A phenylalanine set in a strand, with leucines, isoleucines and a tryptophan for company, gave the binding site its nonpolar character. The site belonged to an AraC family ligand binding domain-containing protein from Actinomadura, and the design facing it was a helical minibinder of 94 residues. All structures were computed, and each change in binding described here reflects how a predictive model rated the interface, with nothing measured.

The target sequence was: MEETRTLPALAAGPVEMPFAIMCWSEDFDRDVTWNEHSHPFHELLWNERGASTAGVGPRVWTITPALGLWMPAGTLHSGAAAAGTRCRATFFGFDAVSPISATPVAVEITPLLRLLLERAQ

The binder began as: MSDEEEEFDYKEQLKIQIRLVSIIYKNLAKKYGDDPEKAKEFKDGLKILFKYYIEQGLIPKDPEERKKLYAELFSEEEYKEEFGEDIIEIAEEE

Folding the sequences together gives this model.
């Protein structure tokens, strides 16, 4: 059964983020897609298990446990995740954070970076 | 665009990761500012991470080269604030 997801509850509407780090994770037992959307915070996508994709304009990015994606605040993007994937996201307030990159960029998820991201949950 | 991504510049990846680590610790330190034990825990984790990067050759062992890298990655305000000074302190601790 295919499922189309809306934004995670945190990012589903006008949510005032207190310039802090917030974390989200979800296991999917079926294929899911997210319609094109944006949010006013930066996002680092990093999967615990499995592969997912993010679409930005004509480009498609693959996210895996070893390779994450930095998504700057306001970037219009879509997504998909296969059944069996556990997706993770870390959100950063755009006002309190110097730009990592003004555009989406791949981020290697090293064991030490993963440990830090897990501690921030 | 794909050329930049396909090249997978390790120096750019290192800058990205150091900036992410610094942002995470800075924000967590603000979130737990009333708990000095948590602040110390996060600062200690940052020291371990940078020592690992130096050991792996991802960050220069030469202190002057490290200072140049850090100045490129952090604003003057960040450089002088808690995490910026902590990062410089770690760079000097060999």
């Amino acid at each position: 059964m295919e499922e189309t997801r809306t934004l995670p509850a945190l990012a589903a509407g006008p949510v005032e983020m207190p310039f802090a780090i917030m974390c989200w994770s979800e296991d999917f037992d079926r294929d899911v897609t997210w319609n094109e959307h944006s949010h006013p915070f930066h996002e680092l996508l990093w999967n615990e298990r499995g592969a997912s994709t993010a679409g930005v304009g004509p480009r498609v990015w693959t996210i895996t446990p070893a390779l994450g994606l930095w998504m700057p605040a306001g970037t219009l993007h879509s997504g998909a995740a296969a059944a069996g994937t556990r997706c993770r996201a870390t959100f950063f307030g755009f006002d309190a954070v110097s730009p990592i990159s003004a555009t989406p960029v791949a981020v290697e998820i090293t064991p030490l970076l993963r440990l830090l991201l897990e501690r921030a949950q | 665009m794909s050329d930049e991504e396909e090249e997978f510049d390790y120096k750019e990846q290192l800058k990205i990761q150091i900036r992410l680590v610094s942002i995470i610790y800075k924000n967590l330190a603000k979130k737990y500012g009333d708990d000095p034990e948590k602040a110390k825990e996060f600062k200690d984790g940052l020291k371990i991470l940078f020592k690992y990067y130096i050991e792996q050759g991802l960050i220069p062992k030469d202190p002057e080269e490290r200072k140049k890298l850090y100045a490129e990655l952090f604003s003057e305000e960040e450089y002088k604030e808690e995490f910026g000074e902590d990062i410089i302190e770690i760079a000097e601790e060999e």

Binder helix 2 formed most of the starting interface. Its L20, I23 and I24 gathered around that phenylalanine, target F92, while its Q13 and Q17 hydrogen-bonded to the backbone of a target strand. Binder helix 3 lay against the target helix bearing L112 and R119. Each step mutated the working design, meaning the best design up to that point, and was judged against it.

Given Q13→I, the first step, the model expected diminished binding. In helix 2, the glutamine had hydrogen-bonded to the backbone of target A106 and E108 while resting against V107 and E108. With isoleucine, the binder could not be placed reliably. A hydrocarbon side chain cannot make those bonds, so the loss of a polar anchor was a plausible cause. Q13 was retained.

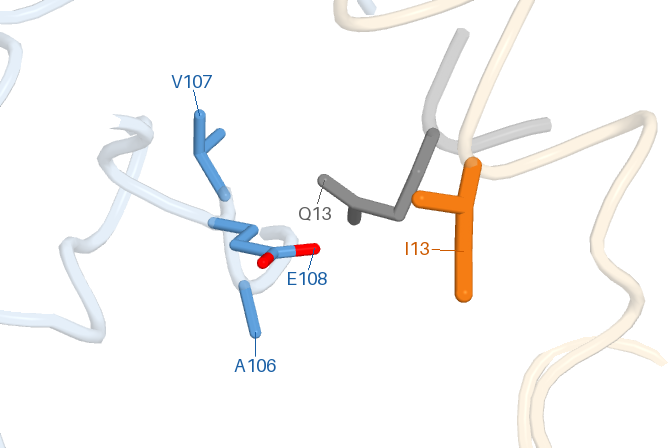
Binder Q13→I beside target A106, V107 and E108, with the old side chain in gray, the new one in orange and target residues in blue. Here and below, any dashes link polar atoms that lie close in one sampled model; some don't hold up in repeat predictions, and the text doesn't count them.

Due to N27→F, the predicted interaction was greatly reinforced. Further along helix 2, the asparagine had touched only target I21, whereas the ring also reached A20 and A120. Elsewhere, binder R19 lost its hydrogen bond to the backbone of target I100. The wider reach may have helped seat the helix in this background, although the benefit of adding a ring could not be separated from that of removing asparagine. The variant became the working design.

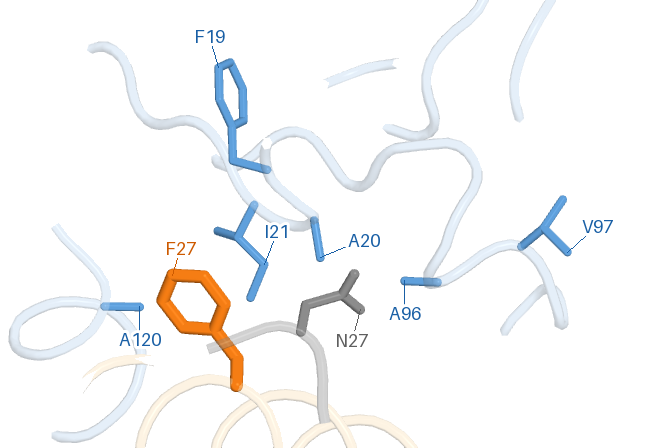
Binder N27→F among target residues including A20, I21 and A120.

For modelled binding to the target, F8→W was essentially inconsequential. The phenylalanine, in a binder loop, had only grazed target L67 and E108, and the larger tryptophan settled against both and against A106. Added contact at this spot thus brought no evident advantage, and the mutation was set aside.

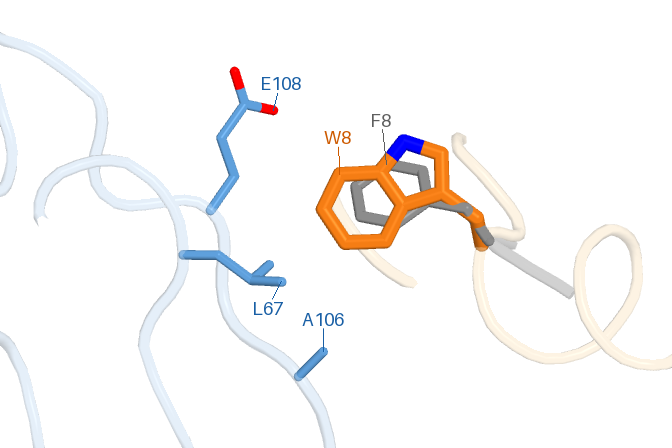
Binder F8→W with target L67, A106 and E108.

In the E5→A variant, predicted recognition of the target was about equal to that of the working design. Alanine removed a salt bridge between binder helix 1 and target R59 and made no lasting contact of its own. Surface charge pairs compete with water and often contribute little, which may have applied here. The working design kept E5.

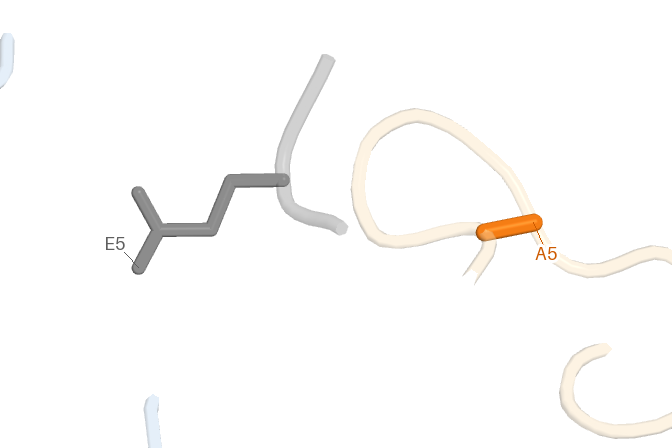
Binder E5→A, with the old binder overlaid on the new pose and no target residue near enough to draw.

Q17→N/G84→K in the binder was expected to lower affinity for the target. In helix 2, the asparagine preserved the hydrogen bond to the backbone of target E108 and added a bond and packing with T110, while binder V21 gained contact with target L113. Loop position 84 had no consistent partner on the target before or after. These contacts did not explain the decline, which could not be assigned to either mutation, and both were discarded.

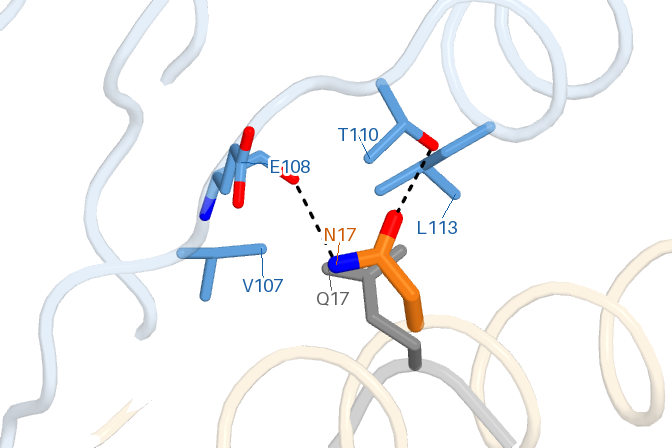
Binder Q17→N with target V107, E108, T110 and L113.

Given E78→S, the model anticipated weaker binding. The glutamate in binder helix 5 had hydrogen-bonded to S98 in a target loop, and serine, probably too short to span the gap, found no regular partner. Binder Y25 also lost its contact with target L116, so the cost may have extended beyond the missing bond. E78 stayed.

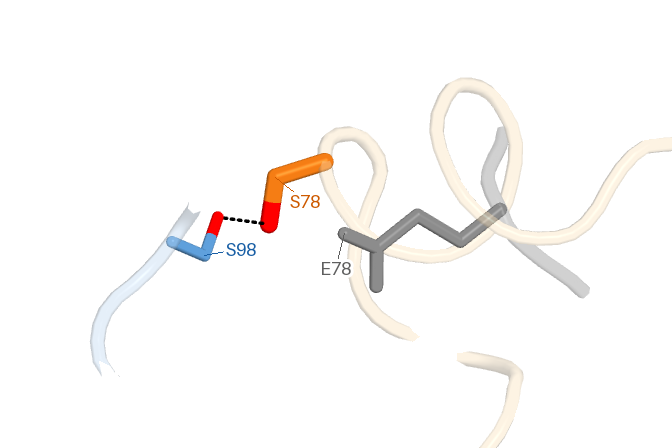
Binder E78→S near target S98, with the old binder superimposed on the new pose.

Owing to I24→V/F27→N, the computed interaction was severely undermined. In helix 2, I24 had rested against target L116 and L117, and F27 against A20, I21 and A120. The double mutant yielded no trustworthy arrangement of the complex. Undoing the earlier gain at position 27 probably contributed, while the effect of shortening I24 could not be isolated. Neither mutation was kept.

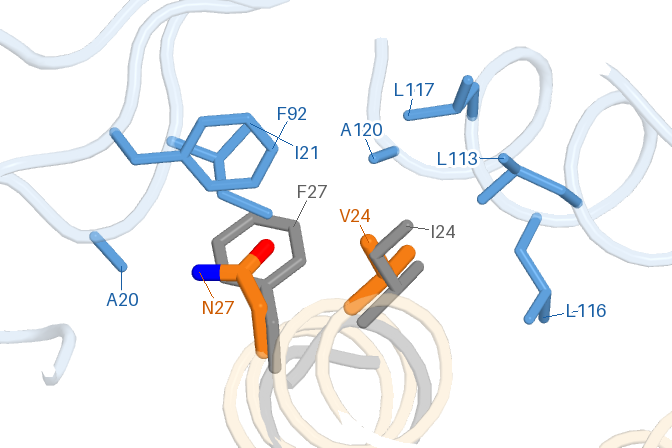
Binder I24→V/F27→N facing target residues including A20, I21, F92, L116, L117 and A120.

For predicted binding, I23→F made little difference. This helix 2 isoleucine had leaned on target F92, and phenylalanine extended the contact to I21, A96 and V97. Binder R19 and E78 also gained hydrogen bonds to the backbone of target I100 and S98, respectively. The patch apparently had room for a ring without rewarding it, and I23 remained.

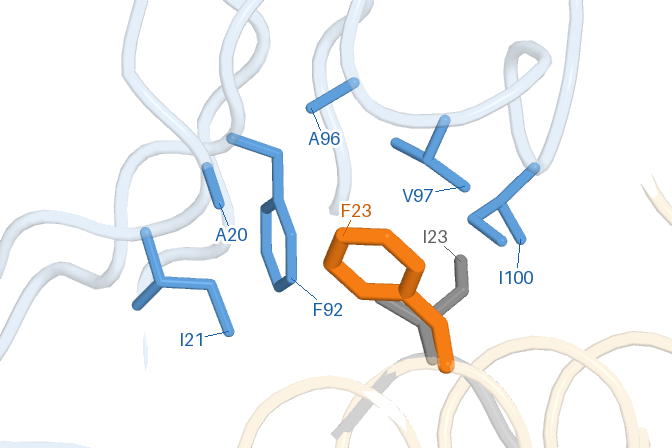
Binder I23→F among target residues including I21, F92, A96 and V97.

In the K38→L variant, modelled recognition of the target was improved over the working design. The lysine in binder helix 3 had held a positive charge close to target R119, whereas leucine merely brushed L116 and R119. With so little new contact at that position, relief of charge repulsion seemed the likelier explanation. The surrounding interface also adjusted: binder Q17 gained a hydrogen bond to target T110, binder V21 and I24 met target L113 and F92, respectively, and binder L49 left target L112. The mutation was carried forward.

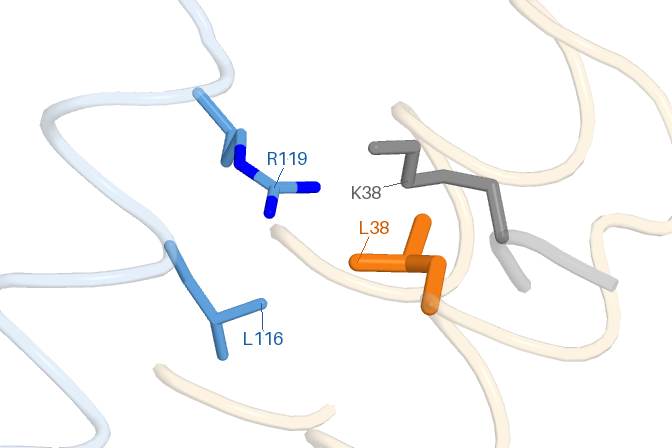
Binder K38→L beside target L116 and R119, with the old binder overlaid on the new pose.

F27→D in the binder was expected to leave affinity roughly intact. Aspartate kept the contact with target I21 but gave up A20 and A120. The ring was therefore dispensable, at least with L38 present, and hydrophobic packing alone could not account for the behavior of position 27. The contacts did not reveal why aspartate sufficed where the similarly sized asparagine had fared poorly. F27 was retained.

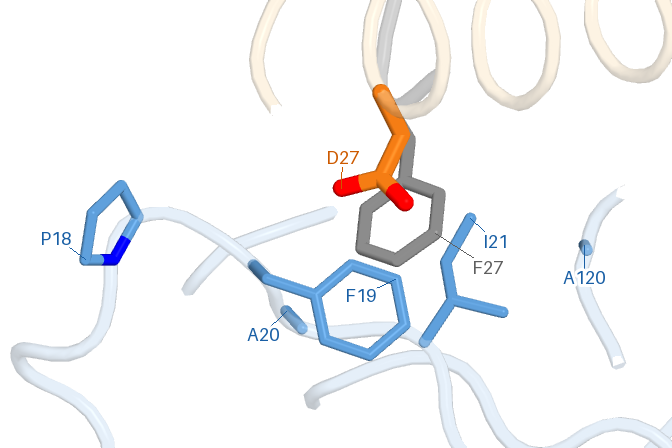
Binder F27→D with target P18, F19, A20, I21 and A120.

Given E6→K/A29→L, the model expected binding to be largely unaltered. Neither position 6 in helix 1 nor position 29 in helix 2 engaged the target consistently, before or after mutation. That fitted their joint tolerance of a charge reversal and added bulk, and the pair was not adopted.

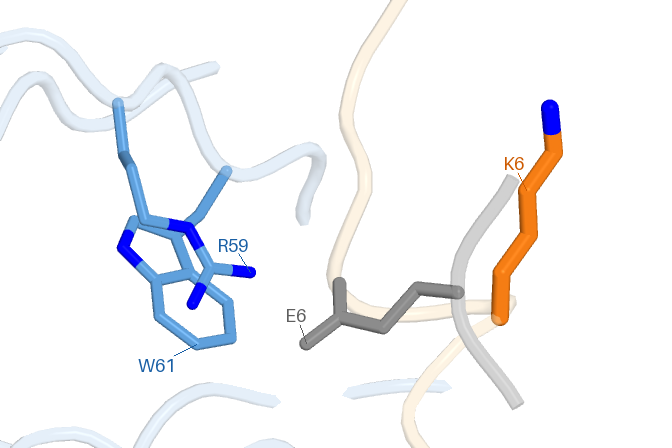
Binder E6→K with target R59 and W61.

As a result of V21→E/L28→D, the predicted interaction was badly weakened. From helix 2, V21 had nestled among target L112, L113 and L116, and L28 had lain against R119 and A120. The model found no dependable placement for the mutant. Burying a carboxylate among leucines would strip it of water without supplying a polar partner, a likely penalty at position 21, although either mutation could have contributed. Both were rejected.

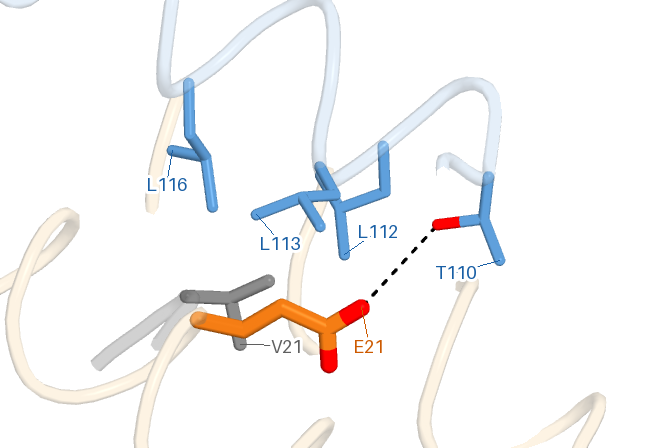
Binder V21→E facing target T110, L112, L113 and L116.

For computed binding to the target, Y32→E was of little consequence. Neither the tyrosine nor the glutamate at this helix 2 position held a persistent contact with the target, so the new charge presumably remained in water. The working design was unchanged.

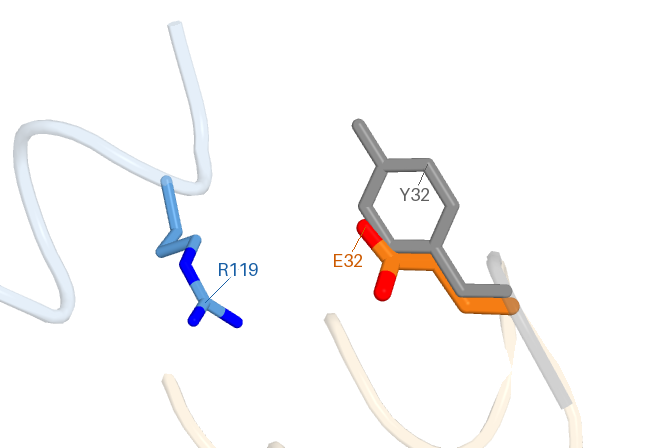
Binder Y32→E with target R119.

In the L28→W variant, predicted recognition was far poorer than in the working design. Leucine had fitted against both target R119 and A120, but tryptophan retained only A120. The broad, rigid indole may have been unable to lie as closely along the target helix, although that modest loss of contact hardly conveyed the size of the decline. L28 was kept.

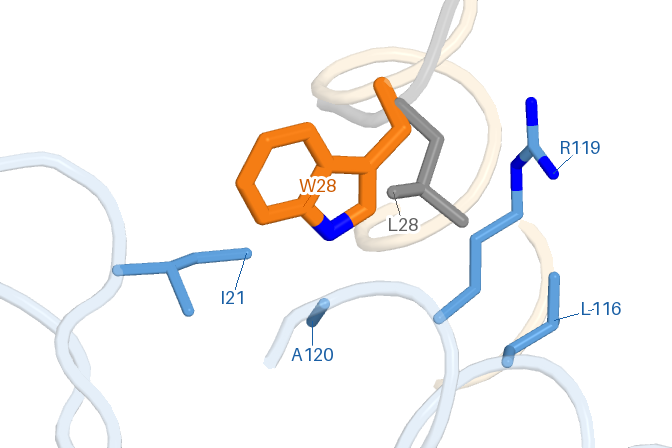
Binder L28→W with target I21, L116, R119 and A120.

V21→I in the binder was expected to leave affinity about where it stood. Isoleucine met the same target leucines, L112, L113 and L116, and binder R19 regained its hydrogen bond to the backbone of target I100. The leucine cluster seemed to accept either branched, nonpolar side chain, and the working design continued with valine.

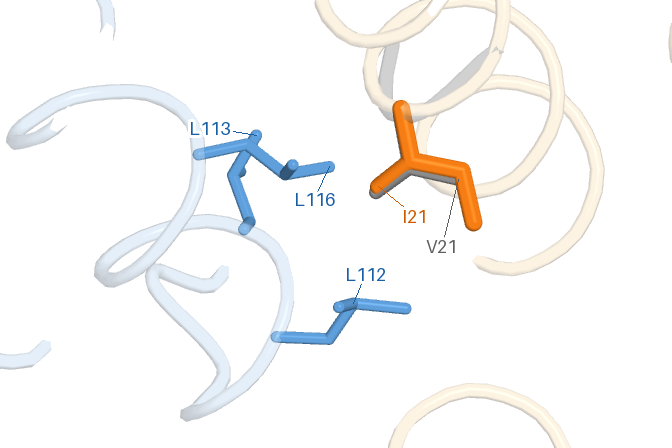
Binder V21→I against target L112, L113 and L116.

Given I18→V/S75→T, the model expected improved binding. Neither position 18 in helix 2 nor position 75 in a loop made sustained contact with the target in either form, so the contacts offered no explanation. An effect on the binder's own packing was conceivable, but neither mutation could be credited individually. Both entered the working design.

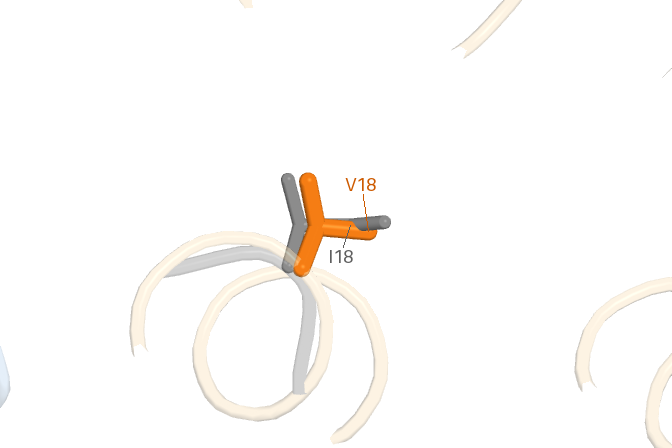
Binder I18→V, with no target residue close enough to be shown.

Due to Q17→N/Y32→E, the modelled interaction was undermined. Like the glutamine, N17 hydrogen-bonded to the backbone of target E108 and both bonded to and touched T110. The binder shifted, with its E32 and D35 forming salt bridges to target R119 and its I23 meeting target F92. Because Y32→E alone had been neutral in an earlier background, and Q17→N had now appeared in two unfavorable pairs, suspicion fell on the shorter amide, which may have kept its bonds at the expense of the overall fit. That remained an inference, and the pair was dropped.

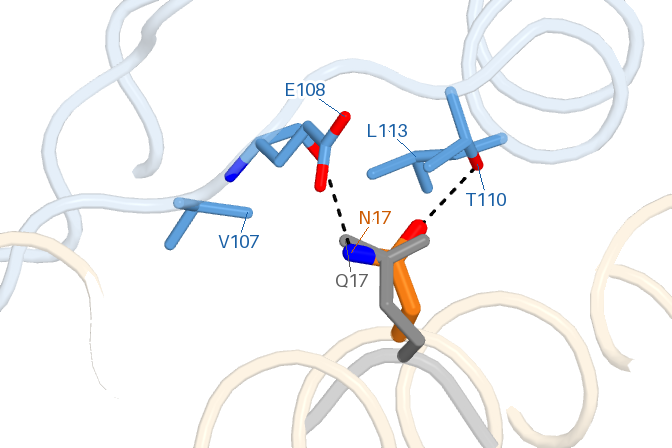
Binder Q17→N alongside target V107, E108, T110 and L113.

For predicted binding to the target, V21→A/K26→V was very harmful. Where valine had engaged target L112, L113 and L116, alanine only skimmed L116. Position 26, also in helix 2, had no stable target contact in either form. The binder moved, and although its I23 gained target F92, its Q17 lost the hydrogen bond to target T110, and its F42 and L46 parted from target L116 and L112, respectively. An underfilled leucine cluster was the most plausible cause, though K26→V could not be excluded. Neither mutation was adopted.

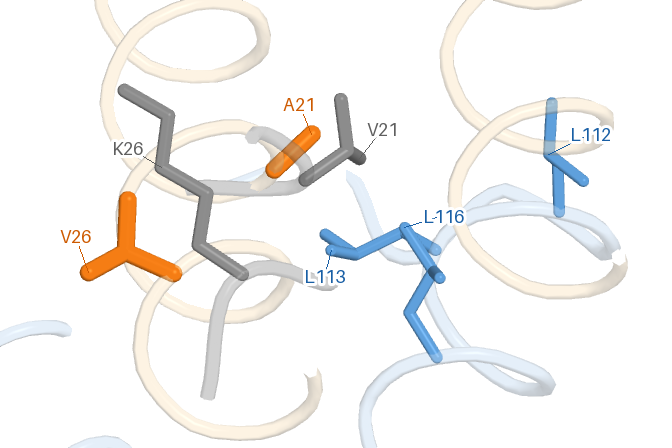
Binder V21→A/K26→V with target L112, L113 and L116.

The best design overall carried I18→V/N27→F/K38→L/S75→T. Its interface was modelled with confidence, and it was predicted to bind far better than the starting design.

Its sequence was: MSDEEEEFDYKEQLKIQVRLVSIIYKFLAKKYGDDPELAKEFKDGLKILFKYYIEQGLIPKDPEERKKLYAELFTEEEYKEEFGEDIIEIAEEE

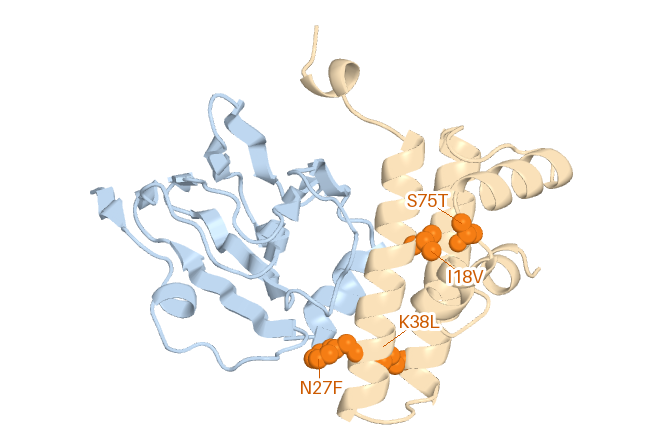
The whole final complex, with the target in pale blue, the binder in pale orange and the side chains changed by I18→V/N27→F/K38→L/S75→T as orange spheres.

Taken together, the predictions favored a binder whose helix 2 combined polar anchors with a closely fitted nonpolar face. Glutamine was preferred at position 13, and probably at 17, for bonding to the target backbone at A106 and E108. Position 21 suited valine or isoleucine against target L112, L113 and L116, and position 28 suited leucine against target R119 and A120. Binder I16, L20 and I24 completed this face over target I100, F92 and their neighbors, though none was varied alone. From helix 3, F42 and L46 covered the target leucines and E41 paired with target R119, near which leucine was preferred to lysine at position 38. Phenylalanine at binder position 27 far outperformed asparagine, although aspartate later served about as well, and V18 with T75 helped for reasons the contacts left open.

The predictions argued against isoleucine at binder position 13, tryptophan at 28 and serine in place of E78. On the less direct evidence of paired mutations, they also disfavored asparagine at 17, alanine at 21 and acidic residues at 21 and 28. Larger rings at positions 8 and 23 added contact without predicted benefit, and new salt bridges did not guarantee a gain. What the model appeared to reward was a side chain matched in size and polarity to the part of the target it faced.